# Substitutions in a nanobody against an Oscillospiraceae transcriptional repressor

Target, the repressor or possibly one domain of it: MIQRRFSKQRQIIYDMIVNNPVHPTADYIYNFLKGEYPELSLGTVYRNLNVLTEMGLILKITSQSDSEHYDANTSNHYHLMCEECNHIFDLSVPYLDKIEEDAQTNCKHKIKYHSLVFTGVCEHCINEK

Starting nanobody, numbered sequentially along the chain: QVQLQQSGGGLVQAGGSLRLSCAASGRTSSILLMGWFRQAPGKEREFVGGINWKTNRPTYADSVRGRFTISRDDAKATVYLQMNSLKPEDTAVYYCATFNLRPEGGLYRLPEIWGQGTQVTVSS

Folding the sequences together gives this model.
Amino acid sequence: MIQRRFSKQRQIIYDMIVNNPVHPTADYIYNFLKGEYPELSLGTVYRNLNVLTEMGLILKITSQSDSEHYDANTSNHYHLMCEECNHIFDLSVPYLDKIEEDAQTNCKHKIKYHSLVFTGVCEHCINEK
Amino acid sequence: QVQLQQSGGGLVQAGGSLRLSCAASGRTSSILLMGWFRQAPGKEREFVGGINWKTNRPTYADSVRGRFTISRDDAKATVYLQMNSLKPEDTAVYYCATFNLRPEGGLYRLPEIWGQGTQVTVSS
């Protein structure tokens, strides 16, 4: 193992995301880990998130929020962004496996895949009114 | 539990092409991602590209995007790296590797298993 020491911080960040499936932001990850790992900088968190995303080990969720969220579940599935609390939630709606094929009809562009994030209000925010 | 056998590599002129292959055997059901890293002299080993075992979607480092293509033969548990438009800066030892999940969902110290490495040399 040639990259042993650098990979430890990457492993810690990945394991945090797996064990805390709340679709965390980089700031959330940093604040969660900094008490136990005081050498860990926010810049190091961003760098490792970029590497994990580039390698395909996590997904970066882009929504109407200014902050990006991360997900260790790399399977095809959809999310809700709550416009009141800005948290991200998994949805159980079946994945639309054929939507690219349908979009390709009468289209000269090559369509490879899609992404979709629903916007709405989560059940917790509805109930806390 | 997973063994990797690499093939391919060699010397090629700039602008040329090479194809690498990596065959996995043993307990392949735990594989999350299988792909390639490379290491040039005096540099750190870097990710080149890989394929997600669940979705079959490839990912690529920015430095090779558009030039390298990853494909998979599910029947043989084999992944291929087609390298086109090769440049002298692509010269490196290329390693096939797997990323495997622990039973509880975290990663093993990664990569868990490495191939033997193969030299790719691109001359100008």

All structures and outcomes described here were computed, and none was checked by experiment.

## Phenylalanine 99 to tyrosine and arginine 109 to glutamate

In the nanobody's CDR3, Phe99 packed against target Met55 and Leu57, while Arg109 lay near the similarly charged target Arg4. The pair of substitutions was predicted to be deleterious, and no reliable pose emerged. Any gain from removing the charge repulsion may have been outweighed by placing a hydroxyl against nonpolar side chains.

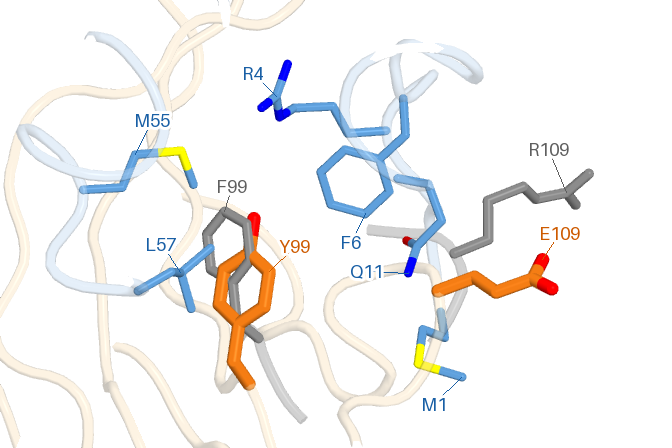
Positions 99 and 109 (old side chains gray, new orange) are shown with target Arg4, Met55 and Leu57 (blue). Here and below, any dashes link polar atoms that lie close in one sampled model; only those that persist from model to model count as bonds in the text.

## Arginine 57 to valine

Arg57, in CDR2, hydrogen-bonded to target Tyr95 and rested against target Tyr113. Predicted affinity decreased with valine, and the pose became uncertain. The short, nonpolar side chain probably could not replace contacts that mattered in the starting arrangement.

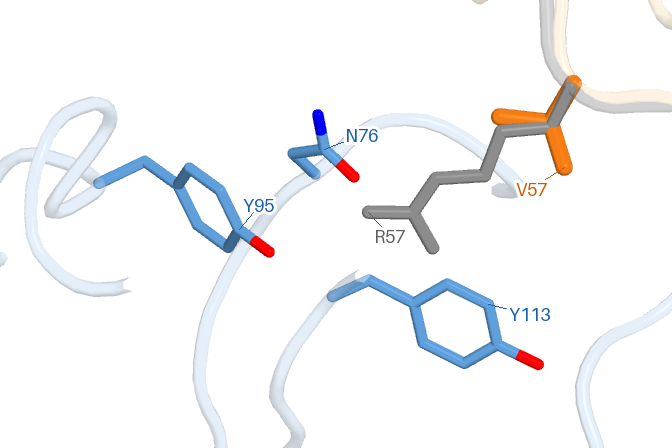
The valine 57 variant is overlaid on the earlier pose, beside target Tyr95 and Tyr113.

## Leucine 32 to alanine and leucine 110 to tyrosine

Leu32, in CDR1, grazed target Tyr14, Leu57 and Thr74, and Leu110, in CDR3, packed on target Leu57. Together the substitutions were expected to hurt. Without a dependable pose, the loss of bulk at one site could not be separated from the added polar ring at the other.

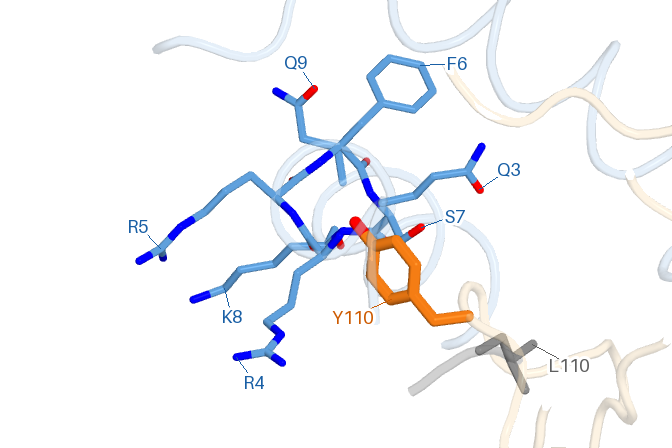
Tyrosine 110 is overlaid on the earlier pose, with target residues Gln3 through Gln9.

## Glycine 106 to proline and tyrosine 108 to lysine

These CDR3 residues made only glancing contact, Gly106 with target Val18 and Tyr108 with target Gln11. The modelled interaction got weaker, with no settled placement. Proline may have restricted the loop, or the aromatic ring may have been missed.

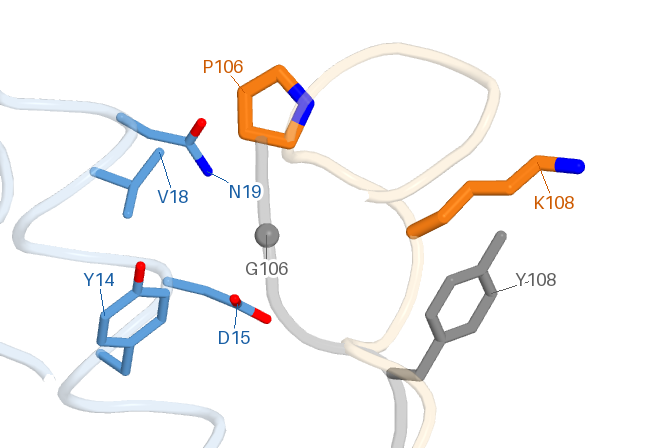
Proline 106 and lysine 108 are overlaid on the earlier pose, with target Tyr14, Asp15, Val18 and Asn19.

## Threonine 59 to tyrosine and leucine 101 to valine

Thr59, in CDR2, hydrogen-bonded to the backbone of target Glu54 and Met55 and packed on the latter. Leu101, in CDR3, brushed target Tyr14. This variant was predicted to be deleterious and could not be placed reliably. Lost hydrogen bonds or shorter nonpolar reach could have been responsible.

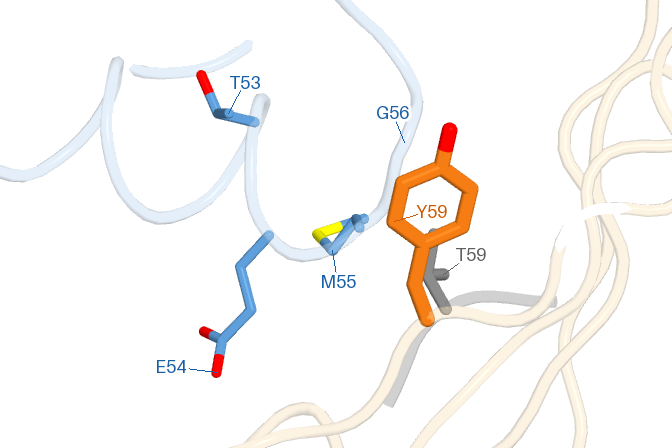
Threonine 59 to tyrosine is shown beside target residues Thr53 through Gly56.

## Glycine 105 to valine

Gly105, in CDR3, had no persistent contact with the target. Valine lowered predicted affinity and left the pose unresolved. Contacts did not explain this, although glycine permits backbone turns that valine disfavors.

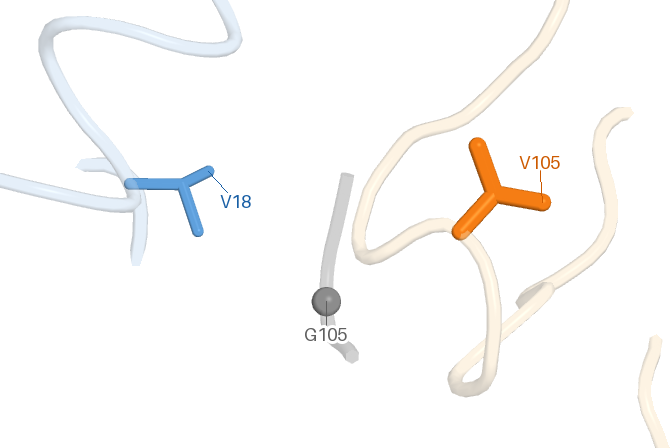
The valine 105 variant is overlaid on the earlier pose, near target Val18.

## Tyrosine 108 to glycine and arginine 109 to lysine

In CDR3, Tyr108 lightly touched target Gln11, and Arg109 sat near target Arg4. The combination was expected to hurt, and it yielded no trustworthy pose. Lysine kept the positive charge, while glycine removed a ring and may have loosened the loop.

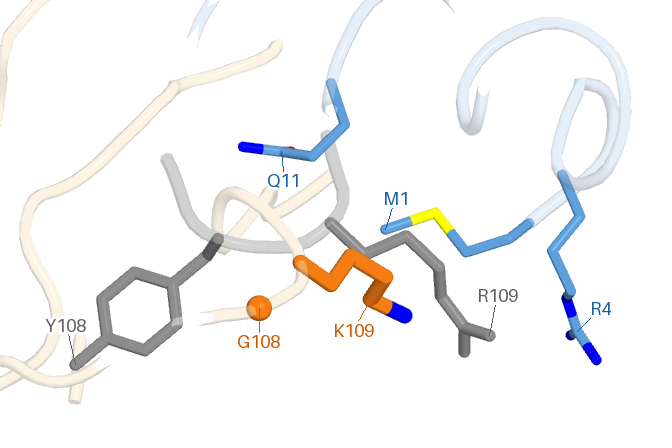
Glycine 108 and lysine 109 are overlaid on the earlier pose, with target Met1, Arg4 and Gln11.

## Leucine 32 to methionine

The nanobody's Leu32 lay just within reach of target Tyr14, Leu57 and Thr74. With methionine, the modelled interaction got weaker and its geometry became uncertain. Both residues are hydrophobic, so leucine's branched shape may have mattered.

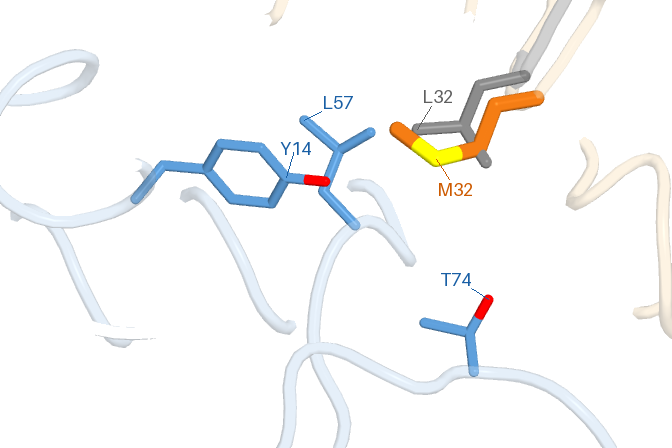
Leucine 32 to methionine is shown with target Tyr14, Leu57 and Thr74.

## Leucine 110 to phenylalanine and proline 111 to arginine

In CDR3, Leu110 leaned on target Leu57, while Pro111 made no steady contact. Predicted affinity increased greatly, and this variant replaced the starting design as the current lead.

The pose shifted. Phe110 packed against target Gln11, Tyr14 and Leu57, and its backbone hydrogen-bonded to target Asp15. Nanobody Leu32 and Leu101 settled against target Tyr14, while nanobody Asp62 lost both a backbone hydrogen bond and an unfavorable charge pairing with target Glu54. Arg111 stayed out of contact. Broader packing plausibly helped, but removing proline may have let the loop rearrange, so neither substitution could take sole credit.

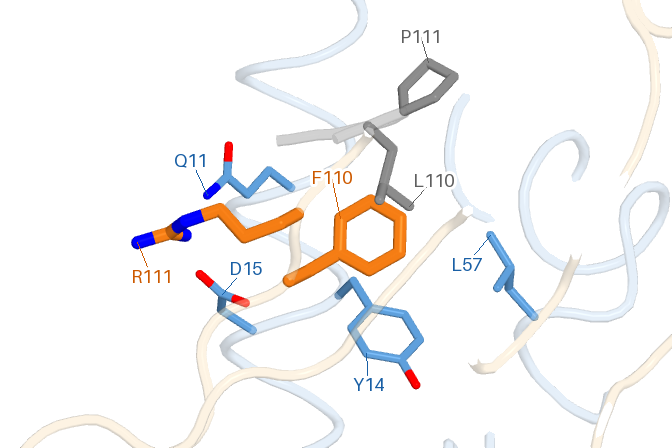
Phenylalanine 110 and arginine 111 are shown with target Gln11, Tyr14, Asp15 and Leu57, with the old binder overlaid on the new pose.

## Arginine 57 to lysine and phenylalanine 110 to valine

Nanobody Arg57 now only packed on target Tyr113, while Phe110 contacted target Gln11, Tyr14, Asp15 and Leu57. The pair was predicted to be neutral and was not retained.

Lys57 made no lasting contact. Val110 exchanged target Leu57 for Phe6, kept the other contacts and added a backbone hydrogen bond to target Gln11. Nanobody Arg109 also packed on target Asp15. These gains apparently offset the losses, suggesting that position 110 did not strictly need a ring.

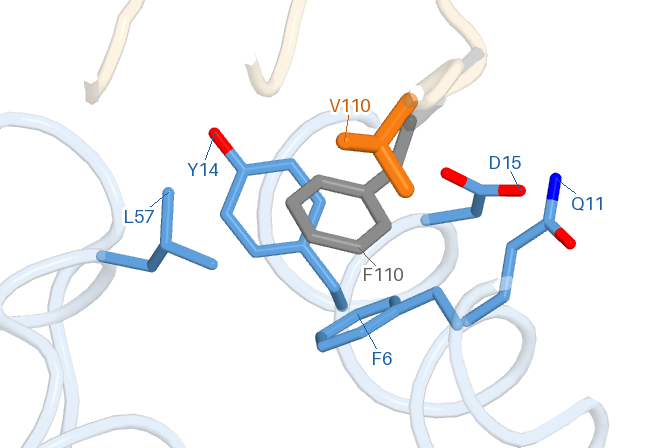
Phenylalanine 110 to valine is shown with target Phe6, Gln11, Tyr14, Asp15 and Leu57.

## Threonine 28 to isoleucine

Thr28, in CDR1, lay away from the target. Predicted affinity was essentially unchanged, and the current lead stood. Isoleucine made no contact either, which probably explained the lack of effect.

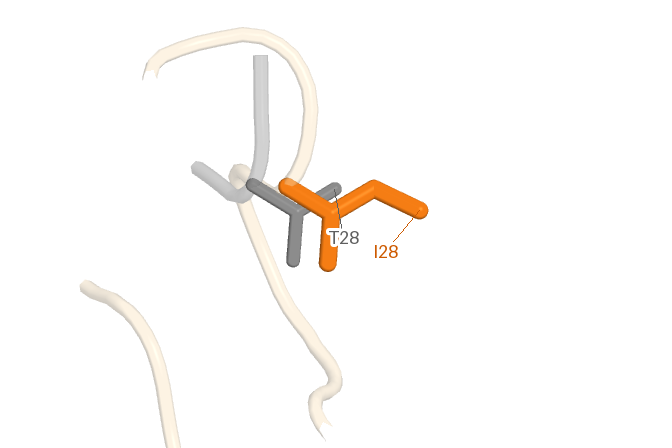
Threonine 28 to isoleucine is shown with no target residue near enough to draw.

## Threonine 28 to isoleucine and proline 103 to leucine

Neither Thr28 in CDR1 nor Pro103 in CDR3 engaged the target. This combination was predicted to be beneficial and became the current lead.

Neither new side chain made steady contact. In CDR2, Asn52 lost its hydrogen bond to target Thr74, Thr59 lost one to the target Met55 backbone, and Arg57 left target Tyr113. These changes did not explain the gain. Because Ile28 alone had been neutral, Leu103 was the likely contributor, perhaps by altering the loop's conformation.

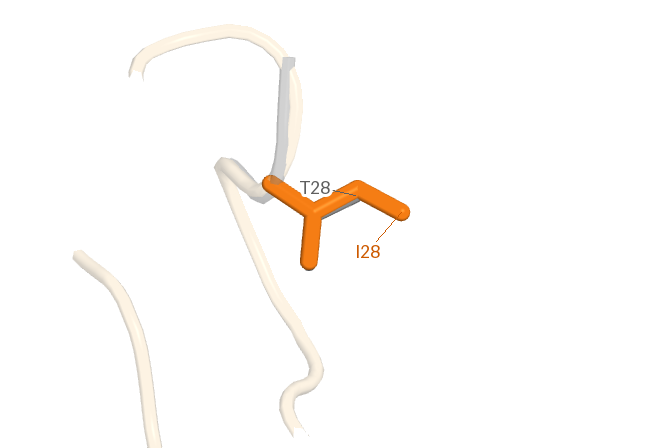
Threonine 28 to isoleucine is shown with the old binder overlaid on the new pose and no target residue nearby.

## Leucine 33 to serine and tyrosine 108 to lysine

Leu33, in CDR1, packed on target Leu57. Tyr108, in CDR3, by now lay against target Val18, and its backbone hydrogen-bonded to target Asn19. The modelled interaction got weaker.

In a shifted pose, Ser33 packed on target Met55 and hydrogen-bonded to its backbone, while Lys108 bonded to the target Ala72 backbone. Nanobody Leu101 and Leu107 lost their packing around target Tyr14, Val18 and Asn19. The new contacts, including some from the framework, apparently did not repay that loss.

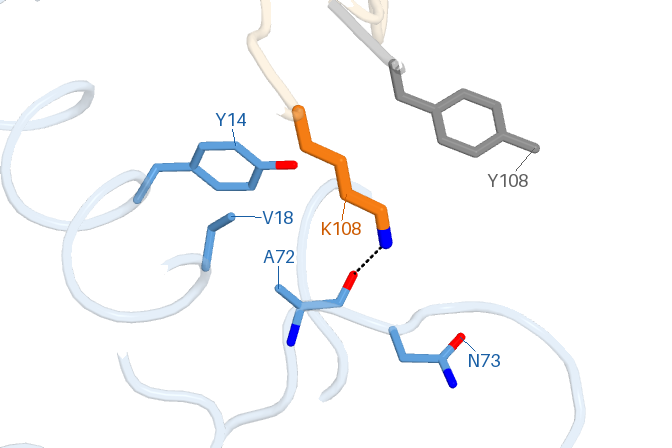
Tyrosine 108 to lysine is shown with target Tyr14, Val18, Ala72 and Asn73, with the old binder overlaid on the new pose.

## Leucine 101 to valine and phenylalanine 110 to valine

In CDR3, Leu101 packed on target Tyr14 and Val18, and Phe110 contacted target Gln11, Tyr14, Asp15 and Leu57. Predicted affinity decreased sharply.

Val101 lost contact, while Val110 packed on target Phe6 and Tyr14 and made backbone hydrogen bonds to target Gln11 and Asp15. The pose moved, restoring CDR2 contacts but breaking the salt bridge from nanobody Glu112 to target Arg10. Since Val110 had been tolerated in another pairing, shortening residue 101 was the likelier cause, though shrinking both may have compounded the loss.

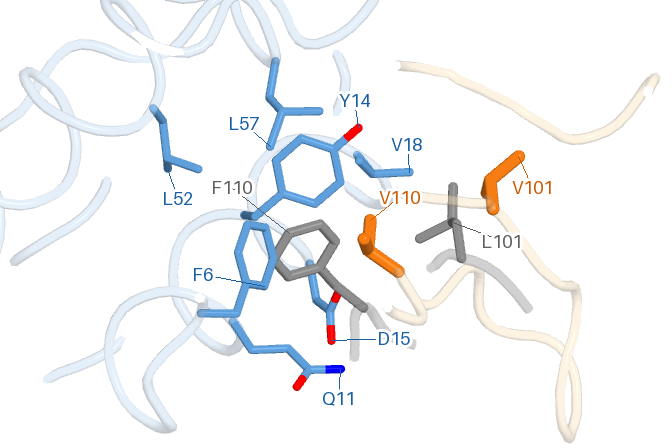
Valines 101 and 110 are shown with target Phe6, Gln11, Tyr14, Asp15, Val18 and Leu57.

## Leucine 32 to valine

Nanobody Leu32 now packed against target Tyr14 and Leu57. Valine was expected to hurt. It only skimmed those residues, and hydrogen bonds gained by nanobody Asn52, Thr59 and Phe110 did not compensate. Alongside the methionine result, this suggested that both leucine's length and its branching suited the site.

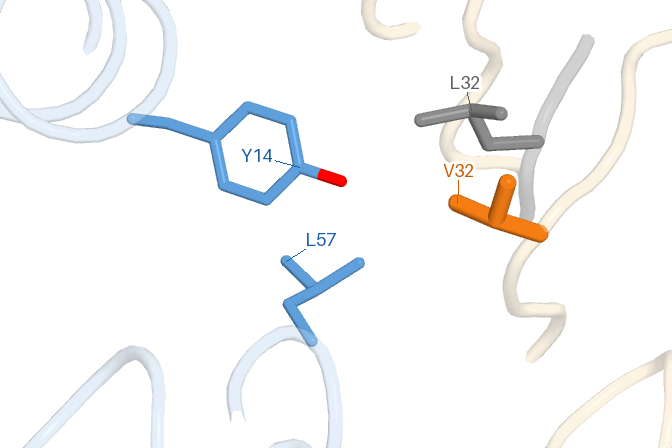
Leucine 32 to valine is shown with target Tyr14 and Leu57.

## Serine 30 to aspartate

Ser30, in CDR1, had no regular contact with the target. Aspartate was expected to help, and the variant became the current lead. Asp30 made no steady contact either, so direct interactions offered no explanation. An effect on loop shape or overall charge was possible.

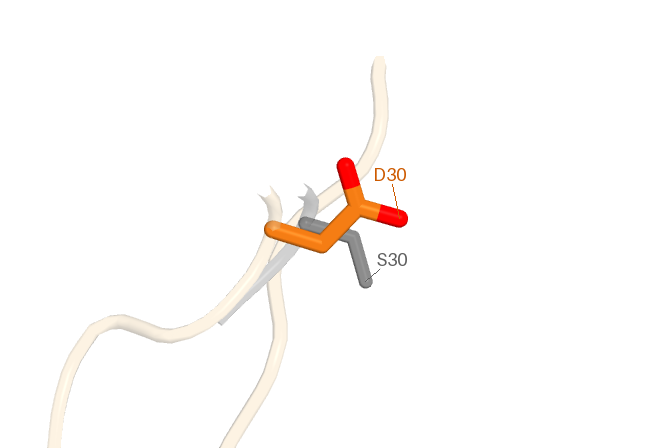
Serine 30 to aspartate is shown with no target residue within drawing range.

## Threonine 59 to histidine and leucine 101 to lysine

Thr59, in CDR2, now only grazed target Glu54, while Leu101, in CDR3, packed on target Tyr14 and Val18. The pair was predicted to be strongly deleterious.

The pose shifted, with His59 packing on target Met55 and Gly56 and Lys101 scarcely reaching leucine's former partners. Nanobody Asn52 gained hydrogen bonds, but Glu112 lost its packing on target Ser7. A charged side chain probably suited the Tyr14 and Val18 patch poorly, although histidine's share was not isolated.

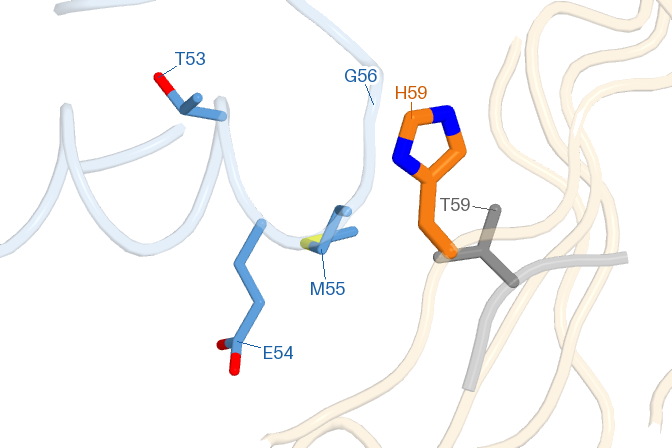
Threonine 59 to histidine is shown beside target residues Thr53 through Gly56.

## The resulting design and what the target favors

The best design carried Ile28, Asp30, Leu103, Phe110 and Arg111. Its predicted affinity was far above that of the starting nanobody, and its interface was modelled with confidence.

Final nanobody: QVQLQQSGGGLVQAGGSLRLSCAASGRISDILLMGWFRQAPGKEREFVGGINWKTNRPTYADSVRGRFTISRDDAKATVYLQMNSLKPEDTAVYYCATFNLRLEGGLYRFREIWGQGTQVTVSS

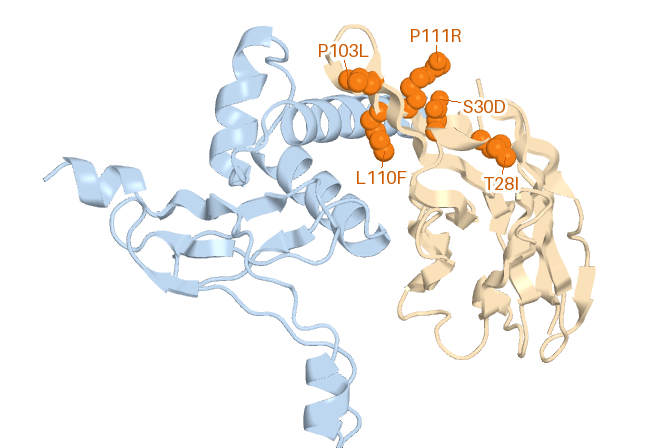
The final complex is shown with the target pale blue, the nanobody pale orange and the substituted side chains as orange spheres.

The predictions favored nonpolar packing on a largely helical target surface. Target Met55 and the loop residue Leu57 were covered by nanobody Leu32, Leu33, Phe37, Phe47 and Phe99. Target Tyr14, Val18 and Asn19 were covered by nanobody Leu101, Leu107 and Tyr108. Leucine appeared best suited to positions 32 and 101, although 101 was never changed alone. Position 110 accepted phenylalanine or, in one pairing, valine, each packing on target Tyr14 with a backbone hydrogen bond to target Asp15.

Polar contacts completed the modelled interface: acidic nanobody Glu112 paired with target Arg10 and Ser7, and the nanobody's Tyr108 backbone bonded to target Asn19. Framework Gln39 and Arg45 rested on target Gln3.

The predictions argued against shortening the packing leucines, putting polar or charged groups in their place, or trading CDR3 packing for extra CDR2 contacts. They also favored leucine at 103 and aspartate at 30, neither of which steadily touched the target.